# Tuning an antibody Fv against H-NS/StpA-binding protein 2

The target is H-NS/StpA-binding protein 2 from Serratia.

Target sequence: MTSTIDYLMTFRKCSSLDSLEKVYDKLNYSLTDDNEMSNMYRAADHRRAELVSGKLFDLGRVPKSLWAQVL

Starting Fv, numbered sequentially along each chain: VH: QVQLVQSGAEVKKPGASVKVSCKAFGYHFIHNLLHWVRQAPGQGLEWVGWIKHFSSKRNYAQKFQGRVTMTRDTSISTAYMELSRLRSDDTAVYYCARERFRPSRENIWGQGTMVTVSS VL: DIQMTQSPSSVSASVGDRVTIACRASESVGDGLNWYQQRPGKAPQLLIYAASKLKSGVPSRFSGSGSGTDFTLTINSLQPEDFATYYCQQSKSHTLTFGGGTKLEIK

In silico complex, binder last:
């Protein structure tokens, strides 16, 4: 099962919200396992926060001030 | 337990606006496409539009362009549909319904919100 | 936009009967066709997705067939709880175009 960190590494190849959304939409369409989808969703939220803020964060370290933009 | 809970019934006069809410529980709200569908009394189901919560992109049925606005507040897992310049033929039950991009792993509909438009 | 034409608009049948409902799309939707059941006063509920796949918990007396433009919902051995309105809905374009519905009445 692909981990949240593995998905984050994949999404970090995306340098814009538009490119992130394209990769995310493809995975959201193709994945069938709920646990793997949860891992992918966590990584997508993390990467969206990075792109909006212009900063990188360690997994699980997204500042609370960004929560309204990702959740 | 996954569910969608909608706001209560509304009675409006012609020309007014209505805003219906749809709160999600027990799932990844931002990662779903949410449809709004209505049903006039004794009639079939009519698609109003969808919103992609992740990007806030929207797509409205042509019939509703210019009168409907779909929004969301991700911090409280709530979607909204606002319909303006109401007329009597907007009287209907309004449903929110969750869908993923591929056909159906889950079919989650809200309980419906009755909107009555009368003089 | 894709138009969905559903027939018949109503059907009257007895418990134990076989009932068949047709749905036609104005252009090919592949297998992107869902069937919904709506009981009076309730939200619609998904029965069949991808033309022929039963949703978990749906009785096996329900079946769907077809692809492209022509689709069929079949109810074998009709039960009293099957009294409802049935809708087809295309899911190819994510615009949720519904058929006009078929009201199933128990004699």
């Amino acid at each position: 099962m692909t981990s949240t960190i593995d998905y984050l590494m994949t999404f970090r190849k995306c340098s814009s919200l538009d490119s992130l959304e394209k990769v995310y939409d493809k995975l959201n369409y193709s994945l069938t396992d709920d646990n793997e989808m949860s891992n992918m969703y966590r990584a997508a939220d993390h990467r969206r926060a990075e792109l909006v803020s212009g900063k990188l964060f360690d997994l699980g370290r997204v500042p609370k001030s960004l929560w309204a933009q990702v959740l | 337990q996954v569910q969608l809970v909608q706001s209560g019934a509304e009675v409006k006069k012609p020309g007014a606006s209505v805003k219906v809410s749809c709160k999600a529980f027990g799932y990844h709200f931002i990662h779903n496409l949410l449809h709004w569908v209505r049903q006039a009394p004794g009639q079939g189901l009519e698609w109003v539009g969808w919103i992609k919560h992740f990007s806030s992109k929207r797509n409205y049925a042509q019939k509703f362009q210019g009168r409907v606005t779909m929004t969301r507040d991700t911090s409280i897992s709530t979607a909204y549909m606002e319909l303006s310049r109401l007329r009597s033929d907007d009287t209907a039950v309004y449903y929110c319904a969750r869908e993923r991009f591929r056909p159906s792993r889950e079919n989650i509909w809200g309980q419906g919100t009755m909107v009555t438009v009368s003089s | 936009d894709i138009q969905m034409t559903q027939s018949p608009s109503s059907v009257s049948a007895s418990v134990g009967d076989r009932v068949t409902i047709a749905c036609r799309a104005s252009e090919s939707v592949g297998d992107g066709l869902n069937w919904y059941q709506q009981r009076p006063g309730k939200a619609p509920q998904l029965l069949i997705y991808a033309a022929s796949k039963l949703k978990s918990g749906v009785p096996s007396r329900f079946s769907g067939s077809g692809s492209g433009t022509d689709f069929t919902l079949t109810i074998n051995s009709l039960q009293p709880e099957d009294f409802a309105t049935y809708y087809c809905q295309q899911s190819k374009s994510h615009t949720l175009t519904f058929g006009g519905g078929t009201k199933l009445e128990i004699k």

All structures are predicted, and all binding outcomes are computed from them rather than measured.

## 1. Heavy S55F

Heavy S55, in CDR-H2, hydrogen-bonds to target E21. The S55F mutant is predicted to bind far more tightly than the starting baseline. The pose shifts, and the ring lies against target L20, E21 and Y24, probably burying helix surface that serine cannot cover. This mutant becomes the baseline.

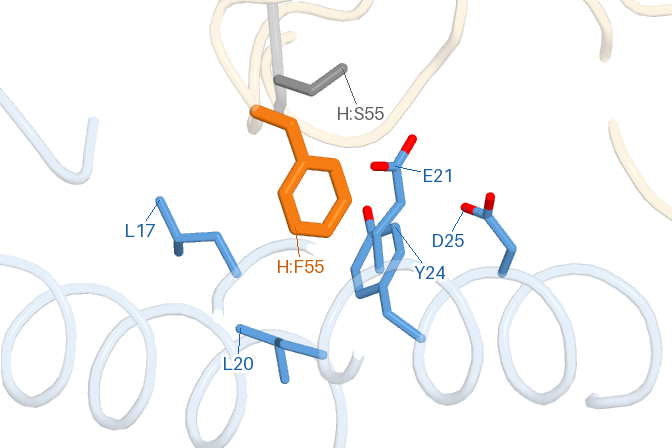
Heavy S55F near target L20, E21 and Y24, with the old side chain gray, the new one orange and the target residues blue. Throughout, dashed lines are the polar contacts of just the one model drawn; a bond that most other predictions lack is treated as absent in the text.

## 2. Heavy F101P

Heavy F101, in CDR-H3, rests against target N28 and Y29. The F101P substitution spares predicted affinity. Proline only grazes target M37, suggesting that the ring adds little in this setting. The baseline keeps phenylalanine.

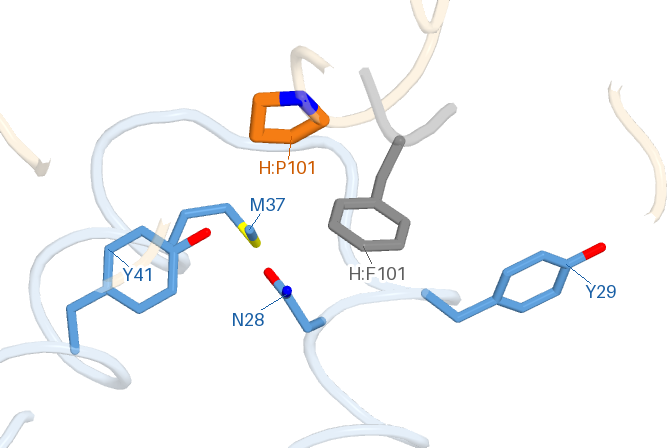
Heavy F101P near target N28, Y29 and M37.

## 3. Heavy I30V, K57Y and R105F

Heavy I30 (CDR-H1) brushes target V70 and L71, heavy K57 (CDR-H2) forms salt bridges with target D18 and E21, and heavy R105 (CDR-H3) hydrogen-bonds to target Y29. For predicted binding, replacing all three is highly detrimental. No reliable pose emerges. Losing the salt bridges may contribute, but the effects cannot be separated.

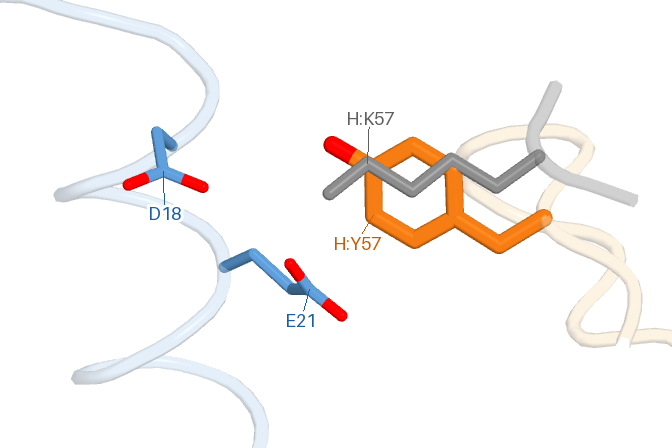
Heavy K57Y near target D18 and E21.

## 4. Heavy H28T, F55S and R102S

Heavy H28 (CDR-H1) touches target Y41, and heavy F55 covers target L20, E21 and Y24. Heavy R102 (CDR-H3) runs along target Y29 to T32, making hydrogen bonds to the backbone. Carrying these substitutions, the binder is greatly impaired in modelled binding. The pose shifts: heavy T28 has no stable contact, heavy S55 bonds to target E21, and heavy S102 skims target N28 and Y29. Undoing the gain of mutant 1 probably explains part of the loss.

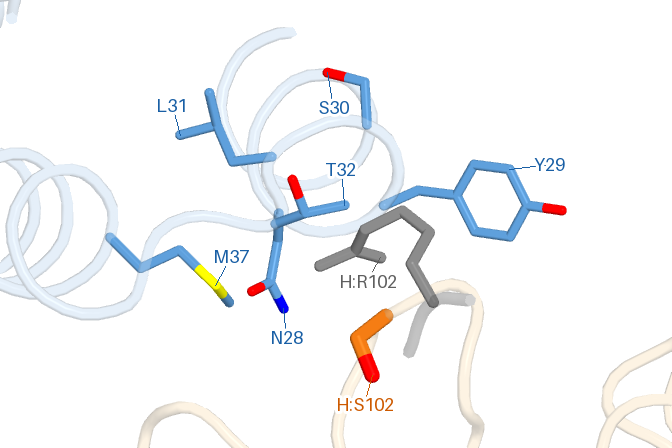
Heavy R102S near target Y29, L31 and T32.

## 5. Light K55Q

Light K55, in CDR-L2, makes no lasting contact with the target. The K55Q mutant is predicted to perform on par with the baseline. Glutamine makes none either, which likely explains the indifference, and it is not kept.

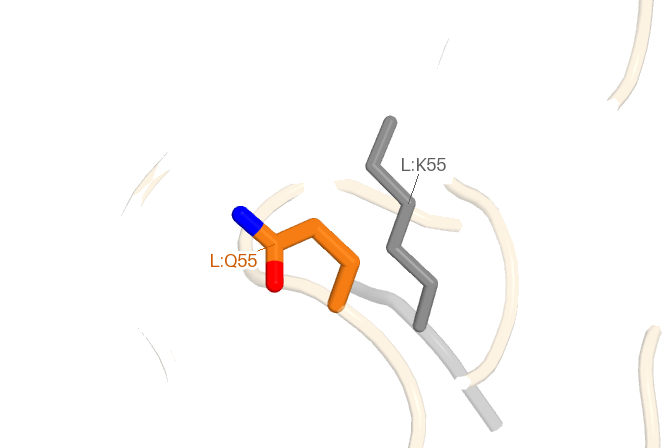
Light K55Q, with no target residue near enough to draw.

## 6. Heavy R105I

Heavy R105 leans on and hydrogen-bonds to target Y29. The R105I mutant is expected to bind about as well as the baseline. Isoleucine gives up that contact, which therefore seems dispensable here. The baseline retains arginine.

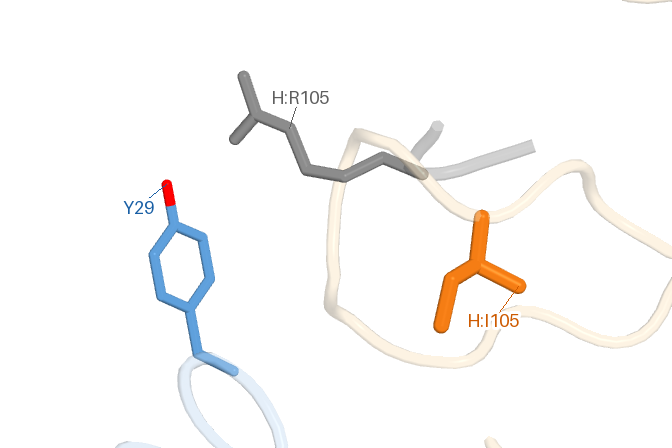
Heavy R105I near target Y29.

## 7. Heavy F55S, F101A and R102Y

Heavy F55 covers target L20, E21 and Y24, while heavy F101 and R102 together span target N28 to T32. These substitutions severely compromise predicted affinity. The binder cannot be placed with confidence, plausibly because both CDR-H2 and CDR-H3 lose support.

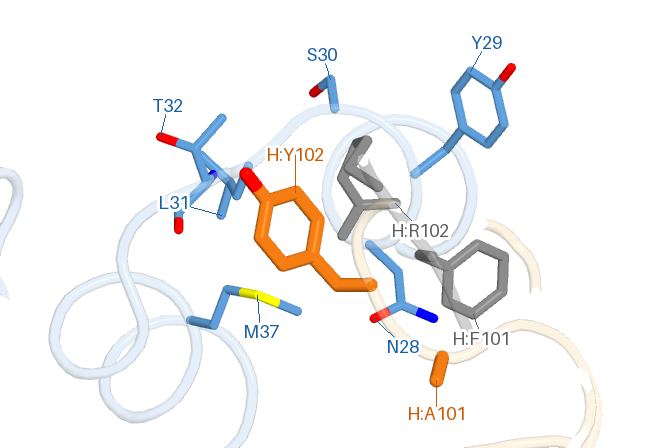
Heavy R102Y and F101A near target N28, Y29 and T32.

## 8. Heavy F55Y

The ring of heavy F55 meets target L20, E21 and Y24. For modelled binding, F55Y is detrimental. Tyrosine keeps target E21 and Y24 and bonds to the backbone of E21, but loses L20. Elsewhere, heavy F54 leaves target D45 and heavy F101 leaves target Y29. Accommodating the hydroxyl seems to cost more in packing than its hydrogen bond returns.

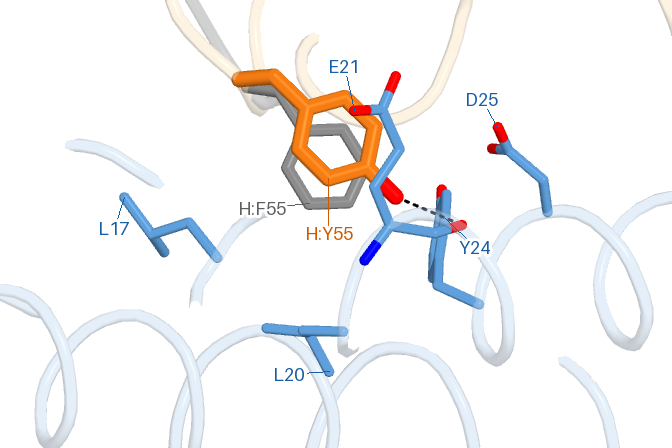
Heavy F55Y near target L20, E21 and Y24.

## 9. Heavy I30N, E99F and R102N

Heavy I30 brushes target V70 and L71, heavy E99 (CDR-H3) has no stable target contact, and heavy R102 follows target Y29 to T32. Carrying these substitutions, the binder is improved in predicted binding, and all three join the baseline.

Heavy N30 grazes target Y24, D45 and R48, heavy F99 finds no lasting partner on the target, and heavy N102 touches target Y29. The benefit may be indirect, since heavy R100 gains a salt bridge with target D34 and heavy F101 trades target Y29 for Y24 and D25. No single substitution can take the credit.

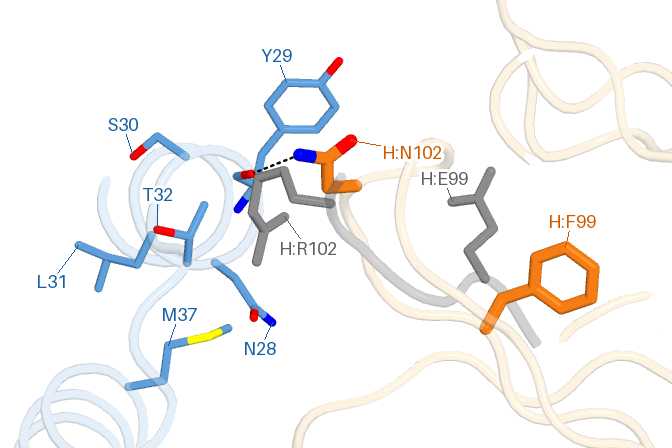
Heavy R102N and E99F with target Y29, L31 and T32.

## 10. Heavy F54W

Heavy F54, in CDR-H2, sits among target Y24, A44, D45 and R48. The F54W mutant is predicted to perform far worse than the baseline. Tryptophan reaches target L20 and hydrogen-bonds to D45, but heavy F55, F101 and P103 lose target L20, Y24 and Y29, respectively. The larger ring probably unseats the other contacts.

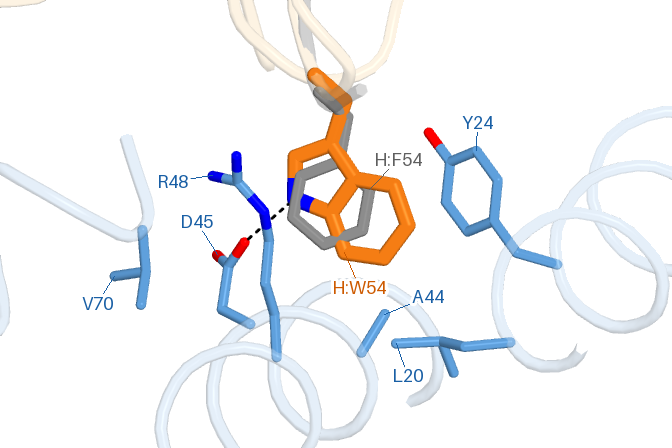
Heavy F54W near target L20, Y24, D45 and R48.

## 11. Heavy R100Y, N102Q and R105S

Heavy R100 and R105 both form salt bridges with target D34, and heavy N102 touches target Y29. This mutant is expected to bind far less tightly than the baseline. It yields no dependable pose. Removing both positive partners of target D34 is a plausible cause, though not an isolated one.

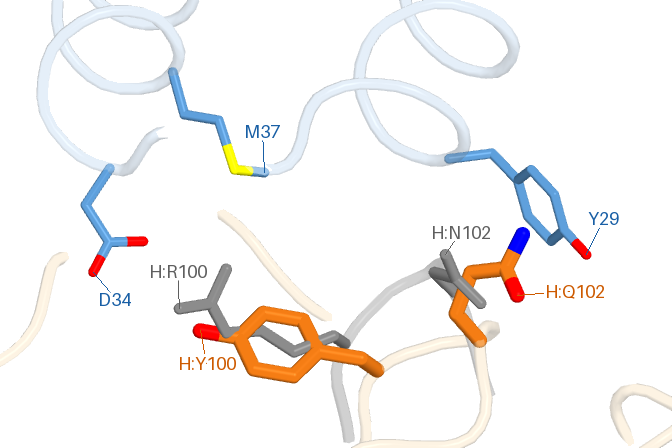
Heavy R100Y and N102Q, overlaid on the baseline pose, near target Y29, D34 and M37.

## 12. Heavy K52L, F101T and N102G

Heavy K52 (CDR-H2) pairs with the acidic target residues E21 and D25. Heavy F101 contacts target Y24, D25 and N28, and heavy N102 meets target Y29. These substitutions sharply compromise computed affinity. The pose is too uncertain to read, but lost charge pairing, lost ring packing and glycine's flexibility could each contribute.

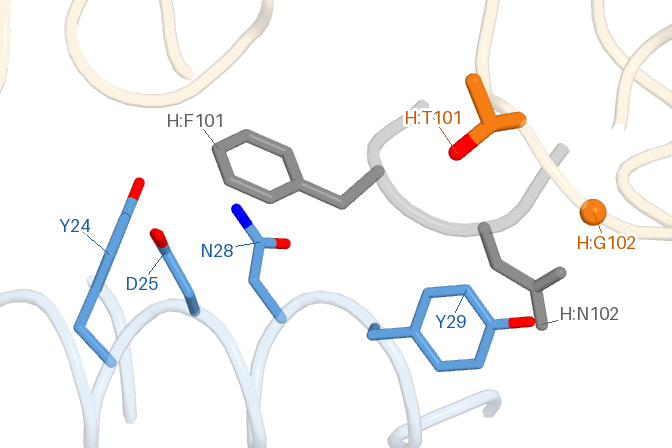
Heavy F101T and N102G, overlaid on the baseline pose, near target Y24, D25, N28 and Y29.

## 13. Heavy F101P

Heavy F101 now lies against target Y24, D25 and N28. For predicted binding, F101P is detrimental. Proline reaches only target N28 and Y29, and heavy H31 loses its backbone hydrogen bond to target N28. The same substitution is neutral in mutant 2, probably because the ring there has no hold on target Y24 and D25 to lose.

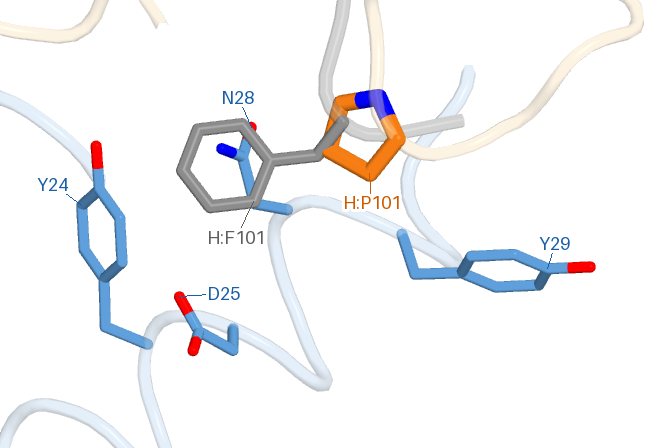
Heavy F101P near target Y24, D25, N28 and Y29.

## 14. Heavy P103L

Heavy P103, in CDR-H3, rests on target Y29. Carrying P103L, the binder is impaired in modelled binding. Leucine contacts target T32 and M37 instead, while heavy F101 slips off target Y24 and D25. Proline's rigidity may be what positions that ring.

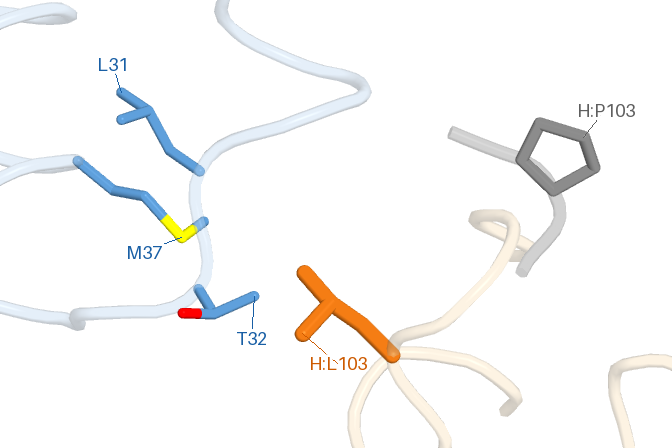
Heavy P103L near target L31, T32 and M37, with the baseline binder overlaid on the mutant's pose.

## 15. Heavy K57R

Heavy K57 forms a salt bridge with target E21. The K57R mutant is predicted to perform better than the baseline. Arginine bridges both target D18 and E21 and lies against the latter, although heavy K52 loses its own bridge to target E21. The broad guanidinium group likely suits two acids a helical turn apart. This substitution is carried forward.

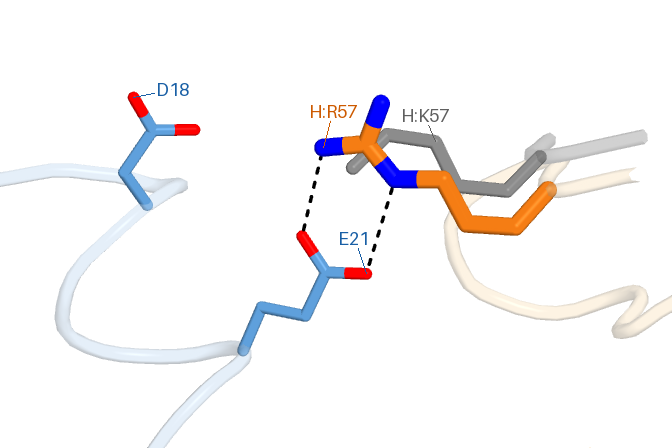
Heavy K57R near target D18 and E21.

## 16. Heavy F101P

In this baseline, heavy F101 covers target Y24, D25, N28 and Y29. The F101P mutant is expected to bind far less tightly. Proline keeps only target N28 and Y29, and the salt bridge from heavy R100 to target D34 disappears. Polar contacts gained elsewhere apparently cannot make up for these losses.

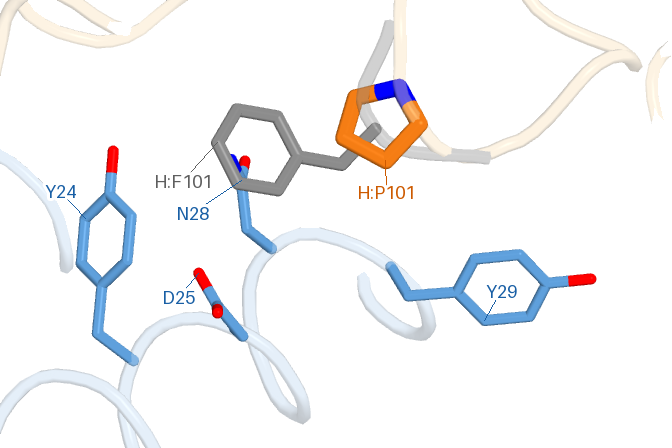
Heavy F101P beside target Y24, D25, N28 and Y29.

## 17. Heavy F101I

Heavy F101 again starts against target Y24, D25, N28 and Y29. The F101I substitution greatly compromises predicted affinity. Like proline, isoleucine misses target Y24 and D25, and heavy R100 parts from target D34. This suggests that the site needs the ring's reach and flat shape as well as hydrophobicity.

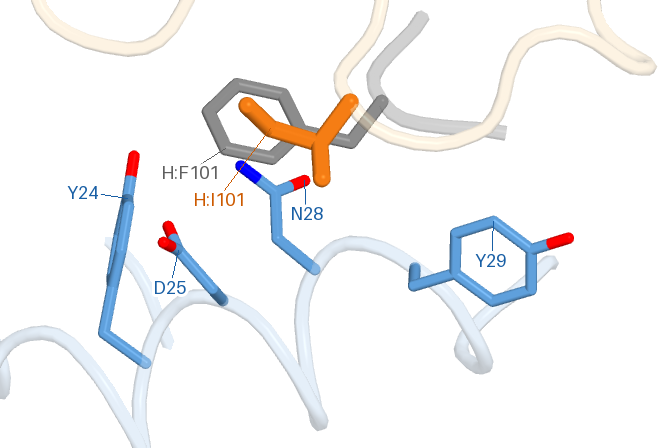
Heavy F101I near target Y24, D25, N28 and Y29.

## 18. Heavy F54A, F101Y and N102G

Heavy F54 contacts target Y24, A44, D45, R48 and L71. Heavy F101 covers target Y24, D25, N28 and Y29, the last shared with heavy N102. For computed binding, the combination is highly detrimental. In a shifted pose, heavy A54 touches target Y24 and Y41, while heavy Y101 keeps only target Y29, which heavy G102 just brushes. Reduced aromatic packing is a likely cause, but no one substitution can be blamed.

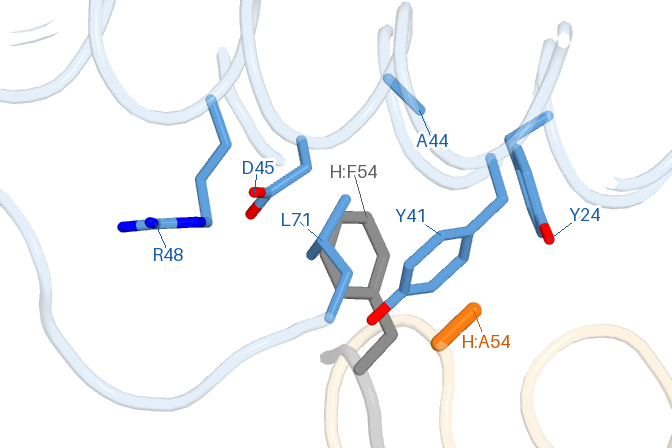
Heavy F54A near target Y24, Y41, D45 and R48.

## What the target wants from a binder

The best design is mutant 15, which carries heavy I30N, S55F, K57R, E99F and R102N. Its interface is confidently modelled, and it is predicted to bind far better than the starting Fv.

Final sequence: VH: QVQLVQSGAEVKKPGASVKVSCKAFGYHFNHNLLHWVRQAPGQGLEWVGWIKHFFSRRNYAQKFQGRVTMTRDTSISTAYMELSRLRSDDTAVYYCARFRFNPSRENIWGQGTMVTVSS VL: DIQMTQSPSSVSASVGDRVTIACRASESVGDGLNWYQQRPGKAPQLLIYAASKLKSGVPSRFSGSGSGTDFTLTINSLQPEDFATYYCQQSKSHTLTFGGGTKLEIK

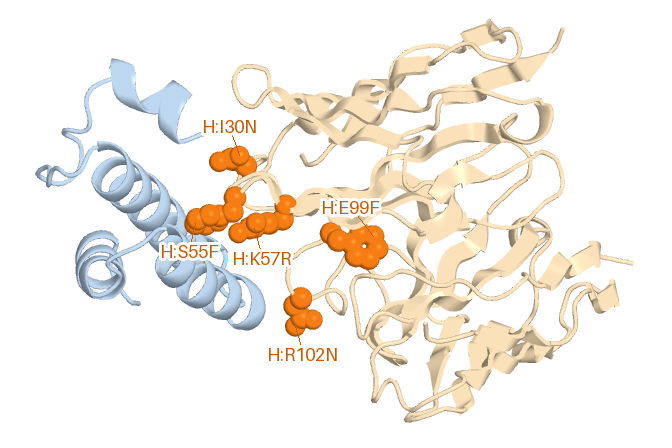
The final complex, with the target pale blue, the binder pale orange and the side chains that differ from the start as orange spheres.

The predictions favor a heavy-chain interface with phenylalanines at 54, 55 and 101 gathered around target Y24. Positive side chains flank this core: heavy R57 pairs with target D18 and E21, heavy K52 with target D25, and heavy R100 with target D34. Proline suits heavy 103, against target Y29. Heavy H28 and H31 add hydrogen bonds and packing on target Y41, though neither is tested alone, and heavy N30, F99 and N102 are supported only as a set.

The predictions disfavor tryptophan at heavy 54, serine or tyrosine at heavy 55, leucine at heavy 103, and proline or isoleucine at heavy 101 once its ring reaches target Y24 and D25. They also disfavor combinations that strip positive charge from opposite the target's acids, and new hydrogen bonds that come at the expense of aromatic packing.